# Tuning a minibinder against the transcriptional repressor NrdR

Our target was the transcriptional repressor NrdR.

Target sequence: MQCPFCKGSETAVIDSRETENGDTVRRRRTCEDCGKRFTTYERVEGVDLKVIKKDGNQENFDREKIKRGLIKATWKRPVSMLQIELLIEDVEAKLRQRELVEVKSWEIGNLVLNRLKKLDPLSYLLFATVYRDFGELADFEAEIKKLKEN

Starting minibinder: GKYEFEPLVHIFKRPDRVVVKIPIWVREKGEKKWELVAAVEKERVNGKEYPLYVFNFADDKELEKEARKVIKRAKKKLKKLFKEAVKEVDNQ

Predicted starting complex, target first:
Amino acid sequence: MQCPFCKGSETAVIDSRETENGDTVRRRRTCEDCGKRFTTYERVEGVDLKVIKKDGNQENFDREKIKRGLIKATWKRPVSMLQIELLIEDVEAKLRQRELVEVKSWEIGNLVLNRLKKLDPLSYLLFATVYRDFGELADFEAEIKKLKEN
Amino acid sequence: GKYEFEPLVHIFKRPDRVVVKIPIWVREKGEKKWELVAAVEKERVNGKEYPLYVFNFADDKELEKEARKVIKRAKKKLKKLFKEAVKEVDNQ
């Protein structure tokens, strides 16, 4: 890695630590040409996941959009922001494990719903009503039945 | 200003968990529909307090400026309510 001070190419890592979240490696480096020390951060280059909507259109994966939707579904529920962040991190990790650059919007919704169901069943129902566009009372009955079977 | 804000307080208290939430809803004066624009939250889980969380979803400069004032007041109220909620749980 090139030294930011002298532009020399002879730099060495002298210490490595993972950040608190585990998503970034902090490295302390020294330049063998000028002797100055500097810090770099390494993270997996985020490939922009493409979300395929049911109409065929594409958009970039946006975790903040999911977060806002979850807050809207859970604001009267005993679901905290920490629980929402952990849920979203797990969903994003599952999507990126697949090594695909495209994902269908219903796949994201199902990952969120499956995790929300274990966290707070009523929040699951609230999120499902908007996400699955419930039009009839039978839709609610079907979702309640699924909750009772597990 | 042209906006009306409605912060709402929700408090959840359990021996192992205390959460105080203040979602902040907004509408233009004269409109009927409320939209979520911000929220503040603080929690303690199994004795560990987490930092105060602040969310501001305003994407208009005027709205964002006004929302910041409401958020500041909500943070102050939340800190007081959180201390009270923790004290109540610890005294049970």

Every structure and effect described here was predicted by a model, and none was checked by experiment.

## 1. E41I+E43S

We began with E41I+E43S, and predicted affinity fell below that of the starting design. Both glutamates sat on the binder's third strand, where E41 hydrogen-bonded to the backbone of target M81 and E43 to target S80. Isoleucine has no side-chain acceptor and serine has a short reach, so both bonds may have been lost. The candidate could not be placed reliably on the target, and the start remained our working design.

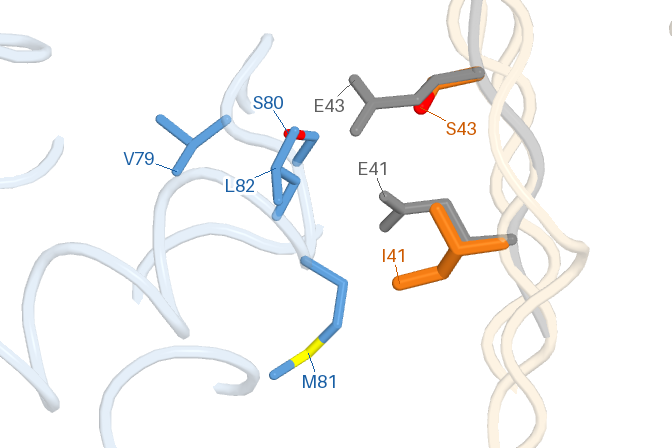
E41I+E43S laid onto the earlier pose near target V79, S80, M81 and L82, with old side chains gray, new ones orange and target residues blue. Dashes in these pictures mark polar contacts in a single prediction; only those that persist from model to model count as bonds in the text.

## 2. L36E

On the same strand, L36E was predicted to be deleterious. The leucine had rested against target K72 while its backbone hydrogen-bonded to target R68. You might expect a glutamate to suit those basic neighbors, but no dependable binding arrangement emerged. Perhaps this spot needed leucine's nonpolar shape against the hydrocarbon stretch of the lysine.

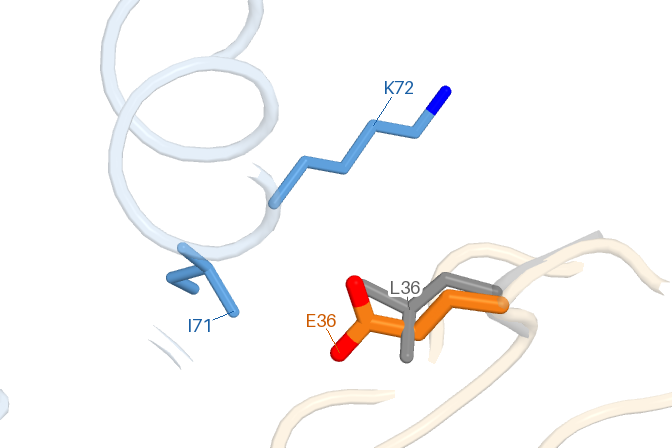
L36E laid onto the earlier pose, beside target I71 and K72.

## 3. E35D+L36Q

Predicted affinity also fell with E35D+L36Q. Binder E35 had only grazed target K72, whereas L36 had lain against it. Glutamine is uncharged but still polar, so it may have been a poor substitute for leucine. With two mutations and an uncertain pose, however, we could not assign the loss to either one.

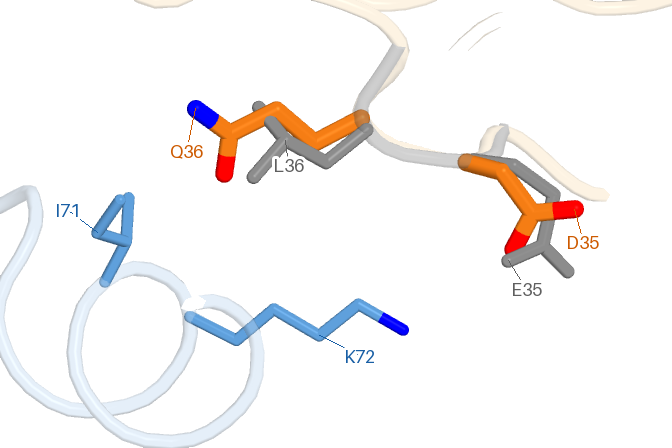
E35D+L36Q superimposed on the earlier pose, with target I71 and K72.

## 4. L36Y+E43Y

The candidate L36Y+E43Y lowered predicted affinity. It put bulky rings at two positions on the third strand, replacing the leucine beside target K72 and the glutamate that bonded to target S80. Crowding at one site or a lost hydrogen bond at the other was plausible, although the modelled complex was too uncertain to show either.

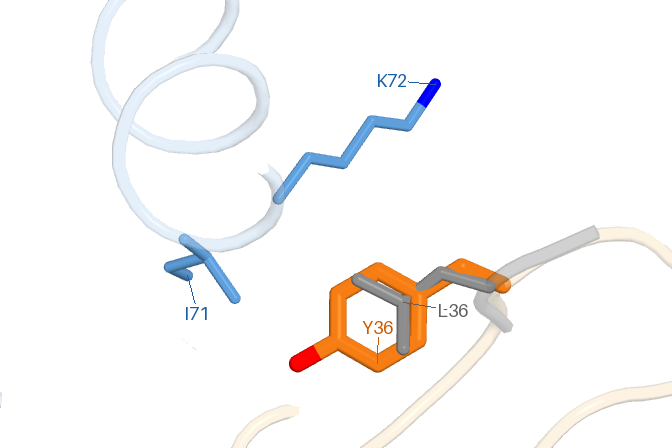
The L36Y mutation, with target I71 and K72.

## 5. Y53K+F55Y

Over on the binder's fifth strand, Y53K+F55Y was predicted to be neutral. Binder K53 kept the contact with target M81 that the tyrosine had made. Binder Y55 retained the phenylalanine's contacts with target I71 and M81, reached target K67, and hydrogen-bonded to target E85. Those added interactions brought no clear net benefit, and we kept the working design.

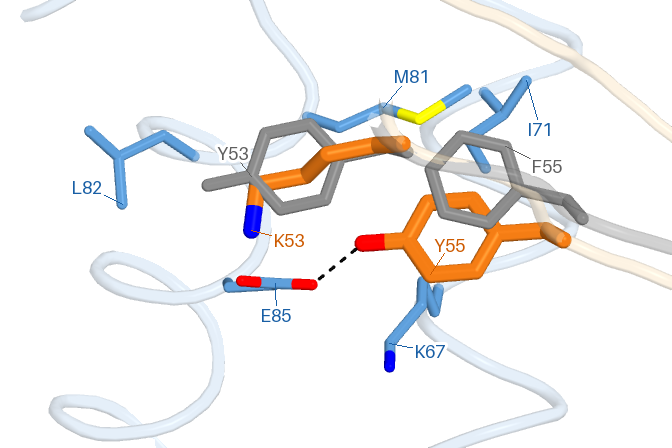
Y53K+F55Y among target K67, I71, M81, L82 and E85.

## 6. L36Y+Y50N

With L36Y+Y50N, predicted affinity fell. Binder L36 had leaned on target K72, and Y50, on the fourth strand, had covered target L82. A small, polar asparagine would offer that leucine less nonpolar surface, while a ring at position 36 might fit awkwardly. The model settled on no clear arrangement, so both explanations remained inferences.

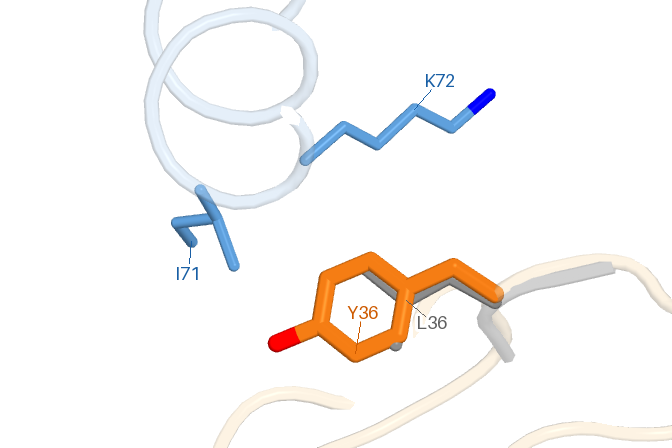
L36Y laid onto the earlier pose, next to target I71 and K72.

## 7. E41R

The single mutation E41R came out as deleterious in the prediction. Binder E41 had nestled against target S80 and M81 and hydrogen-bonded to the M81 backbone. A carboxylate can accept a bond from a backbone NH, whereas arginine is a donor, and a longer one with the opposite charge. That mismatch may explain why the candidate had no trustworthy pose.

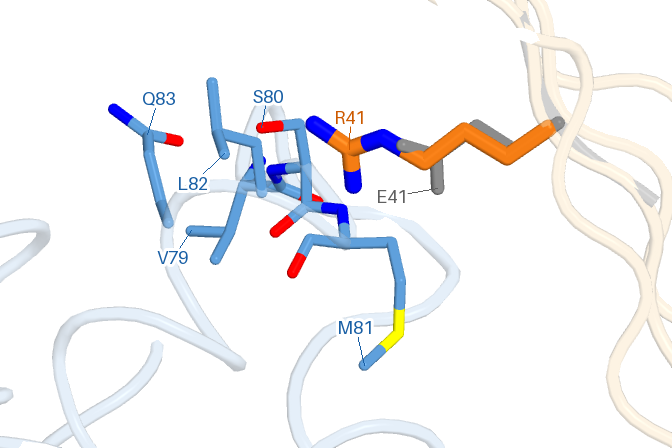
E41R placed on the earlier pose, with target V79, S80, M81, L82 and Q83.

## 8. V19L+F55Y

With V19L+F55Y, predicted affinity rose sharply. On the binder's second strand, V19 had made no consistent contact, but the longer leucine reached P78 and S80 in the target's loop. Binder Y55 lay against target K67 and M81, where phenylalanine had met I71 and M81. Elsewhere, binder R17 lost its hydrogen bond to target S80.

It was tempting to infer that leucine filled a gap, since F55Y had already appeared in a neutral pair, but neither mutation was tried alone. Both were carried into the new working design.

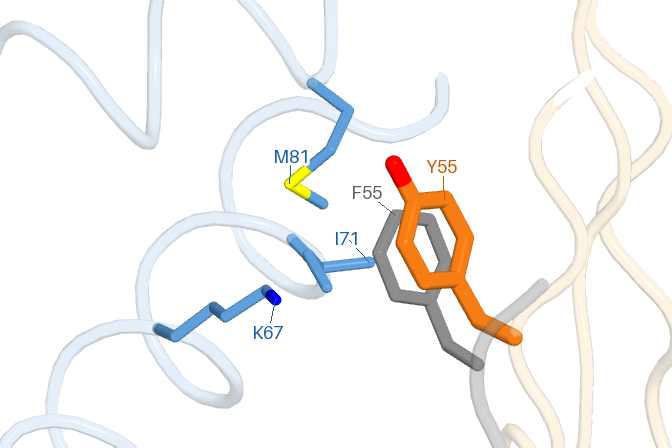
The F55Y mutation, with target K67, I71 and M81.

## 9. E41R+Y55L

Against that working design, E41R+Y55L was predicted to be strongly deleterious. It removed both the carboxylate that bonded to the backbone of target M81 and the ring that lay against target K67 and M81. No reliable complex emerged. Arginine at 41 had already been unfavorable alone, so this candidate told us little about leucine at 55.

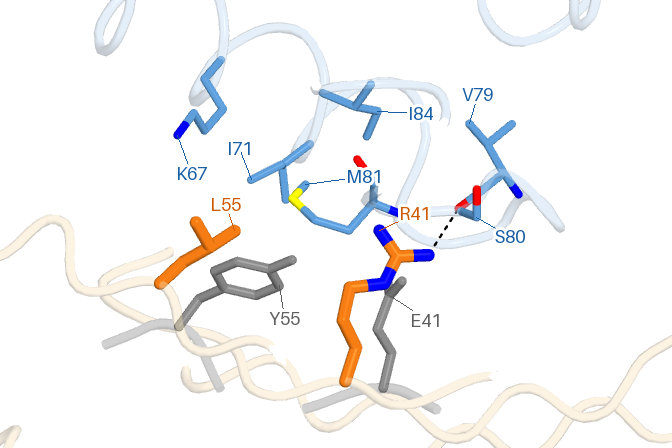
E41R+Y55L, with target K67, I71, V79, S80, M81 and I84.

## 10. K21I+Y55R

Predicted affinity fell steeply for K21I+Y55R. From the second strand, binder K21 had touched target W75 and hydrogen-bonded to the backbone of target T74, R77 and V79. Lysine's ammonium group suits such a cluster of carbonyl oxygens, and isoleucine cannot make those bonds. Arginine at 55 may also have brought positive charge close to target K67. The pose was uncertain, and the two effects could not be separated.

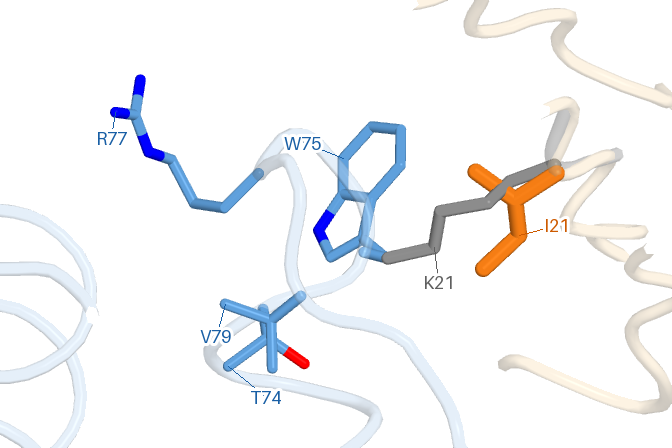
K21I laid onto the earlier pose, with target T74, W75, R77 and V79.

## 11. H10D

On the first strand, H10D left predicted affinity about unchanged. The histidine had rested against target W75 and K76, and the smaller aspartate only brushed them. Either that packing contributed little, or a negative charge near target K76 made up for its loss. The working design kept H10.

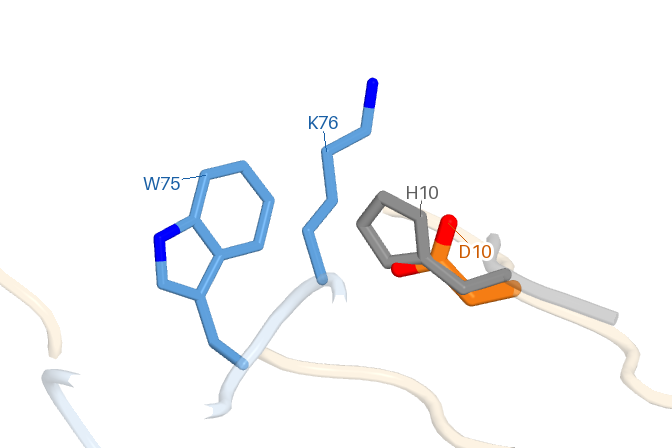
H10D beside target W75 and K76.

## 12. R17K+L19N

The second-strand pair R17K+L19N was predicted to be deleterious. Binder K17 preserved arginine's hydrogen bond to the backbone of target P78 but lost the one to target Q83. Binder N19 gave up leucine's contact with target P78 and scarcely reached S80.

New interactions appeared elsewhere: binder H10 bonded to the backbone of target K76, while binder W25 touched target K72 and binder E35 formed a salt bridge with it. Apparently they did not compensate for the looser fit around target P78, though either mutation could have been responsible.

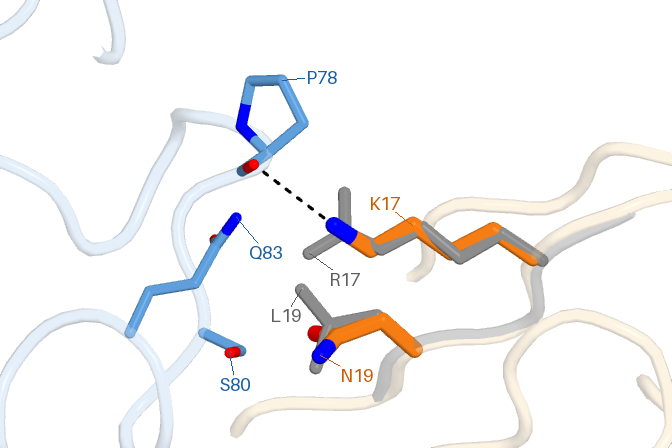
R17K+L19N, with the old binder laid onto the new pose near target P78, S80 and Q83.

## 13. E41D

Predicted affinity rose with E41D. Like the glutamate, the aspartate sat against target S80 and M81 and hydrogen-bonded to the M81 backbone, so the contacts alone did not explain the gain. One possibility was that a shorter side chain gave up less freedom in making the same bond. D41 joined the working design.

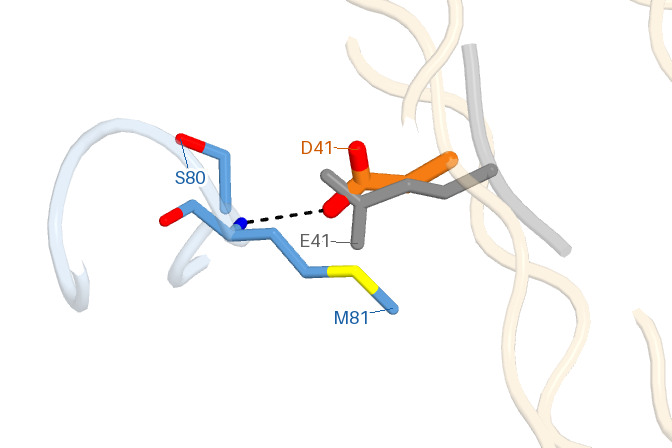
E41D beside target S80 and M81.

## 14. K21E

The charge reversal K21E caused a large fall in predicted affinity. In the working design, binder K21 had hydrogen-bonded to the backbone of target T74, W75, R77 and V79. Glutamate would face those carbonyl oxygens with a negative charge and no hydrogen to donate, and the model found no convincing placement. Here a single mutation isolated the position, supporting the idea that this lysine anchored the target's loop.

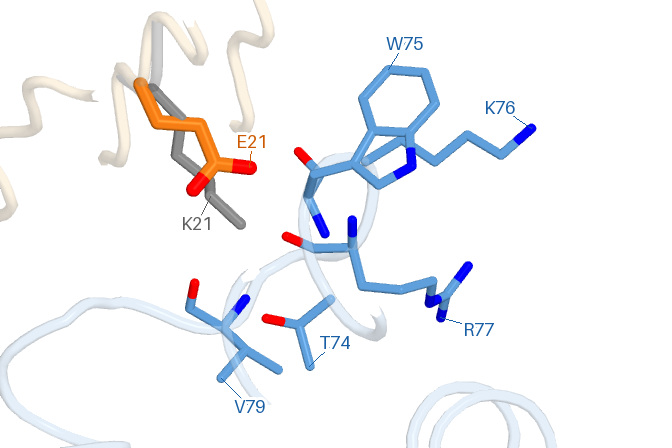
K21E superimposed on the earlier pose, with target T74, W75, K76, R77 and V79.

## 15. E35D+Y55V

The candidate E35D+Y55V was predicted to be beneficial. Binder E35 had lacked a steady partner, whereas D35 formed salt bridges with R68 and K72 on a target helix. Binder Y55 had by now been hydrogen-bonding to target E64 and touching K67, I71 and M81; the smaller valine kept only M81.

Hydrogen bonds also appeared between the backbone of binder L36 and target R68, and between binder Y53 and target E85. The salt bridges may have helped, or removing the ring may have let the sheet settle differently. We could credit only the pair, and both mutations entered the working design.

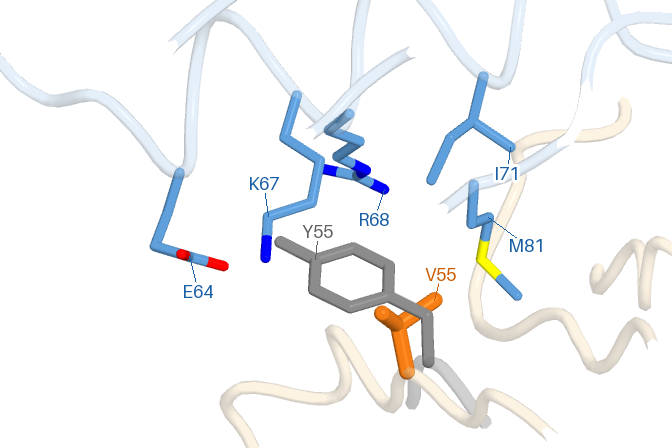
The Y55V mutation, with target E64, K67, R68, I71 and M81.

## 16. D41E+Y53K

For D41E+Y53K, predicted affinity fell. Binder E41 kept the aspartate's contacts with target S80 and M81. Binder K53 still touched target M81, added L82, and replaced tyrosine's hydrogen bond to target E85 with a salt bridge. Meanwhile, binder A39 lost contact with target M81. Undoing the favorable E41D plausibly contributed, although the lysine's share remained unknown.

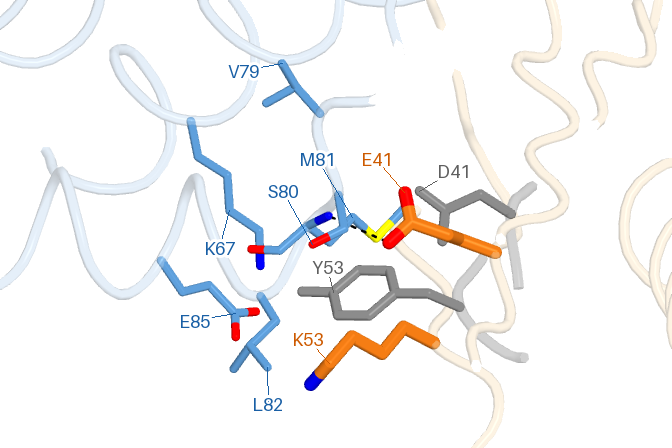
D41E+Y53K among target K67, V79, S80, M81, L82 and E85.

## 17. L8Y+K21F

The prediction for L8Y+K21F was strongly deleterious. On the first strand, binder Y8 met target W75 as leucine had. Binder F21 touched target M81 but lost lysine's contact with target W75 and its bonds to the backbone of T74, R77 and V79. Binder D41 also lost its packing against target S80. The missing backbone bonds were the likeliest cause, consistent with the other replacements of K21.

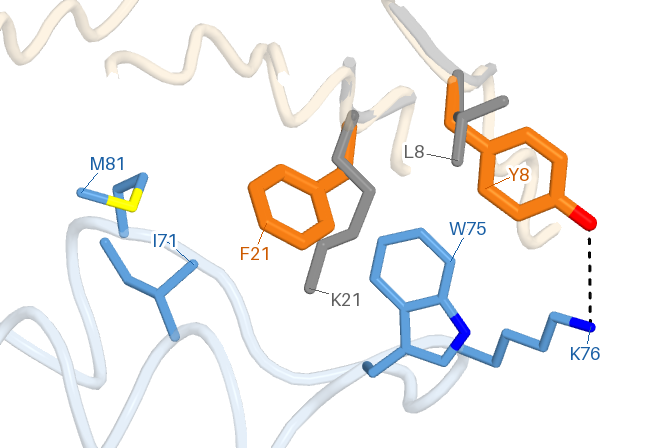
L8Y+K21F, with the old binder laid onto the new pose near target I71, W75, K76 and M81.

## What the predictions favored

The best design carried V19L+E35D+E41D+F55V relative to the start. Its predicted affinity was far higher, and its interface was modelled with confidence.

Final sequence: GKYEFEPLVHIFKRPDRVLVKIPIWVREKGEKKWDLVAAVDKERVNGKEYPLYVVNFADDKELEKEARKVIKRAKKKLKKLFKEAVKEVDNQ

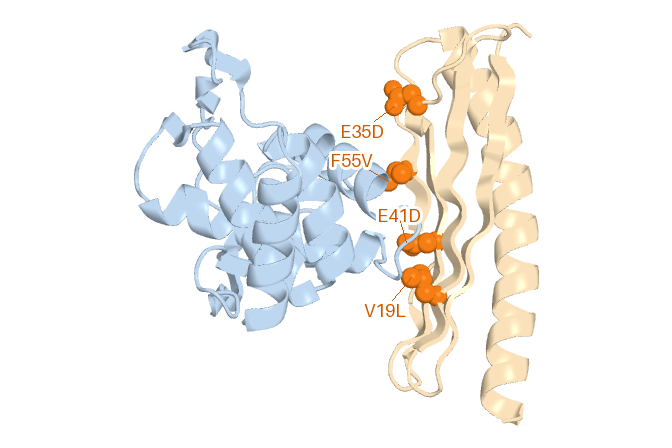
The whole final complex, with the target pale blue, the binder pale orange and side chains that differ from the start as orange spheres.

So what did NrdR want from a binder? Above all, the predictions favored side chains matched to its exposed backbone: lysine at binder position 21 for target T74, R77 and V79, and an acid at 41, preferably aspartate, for target M81. Around these, binder L8, P23 and W25 lay against target W75, binder F12 and L19 met target P78, and binder R17 and E43 added hydrogen bonds.

Along the target's helices, the favored design offered D35 and L36 to target R68 and K72, and Y53 and V55 to target M81. The support for L19, D35 and V55 came from paired mutations, while position 10 tolerated aspartate on its own.

The predictions argued against acidic or nonpolar replacements for binder K21, removing the acid at 41, and exchanging L36 for a polar or aromatic residue. They also gave no reason to chase contacts for their own sake, since candidates with a new hydrogen bond or salt bridge could still be neutral or deleterious.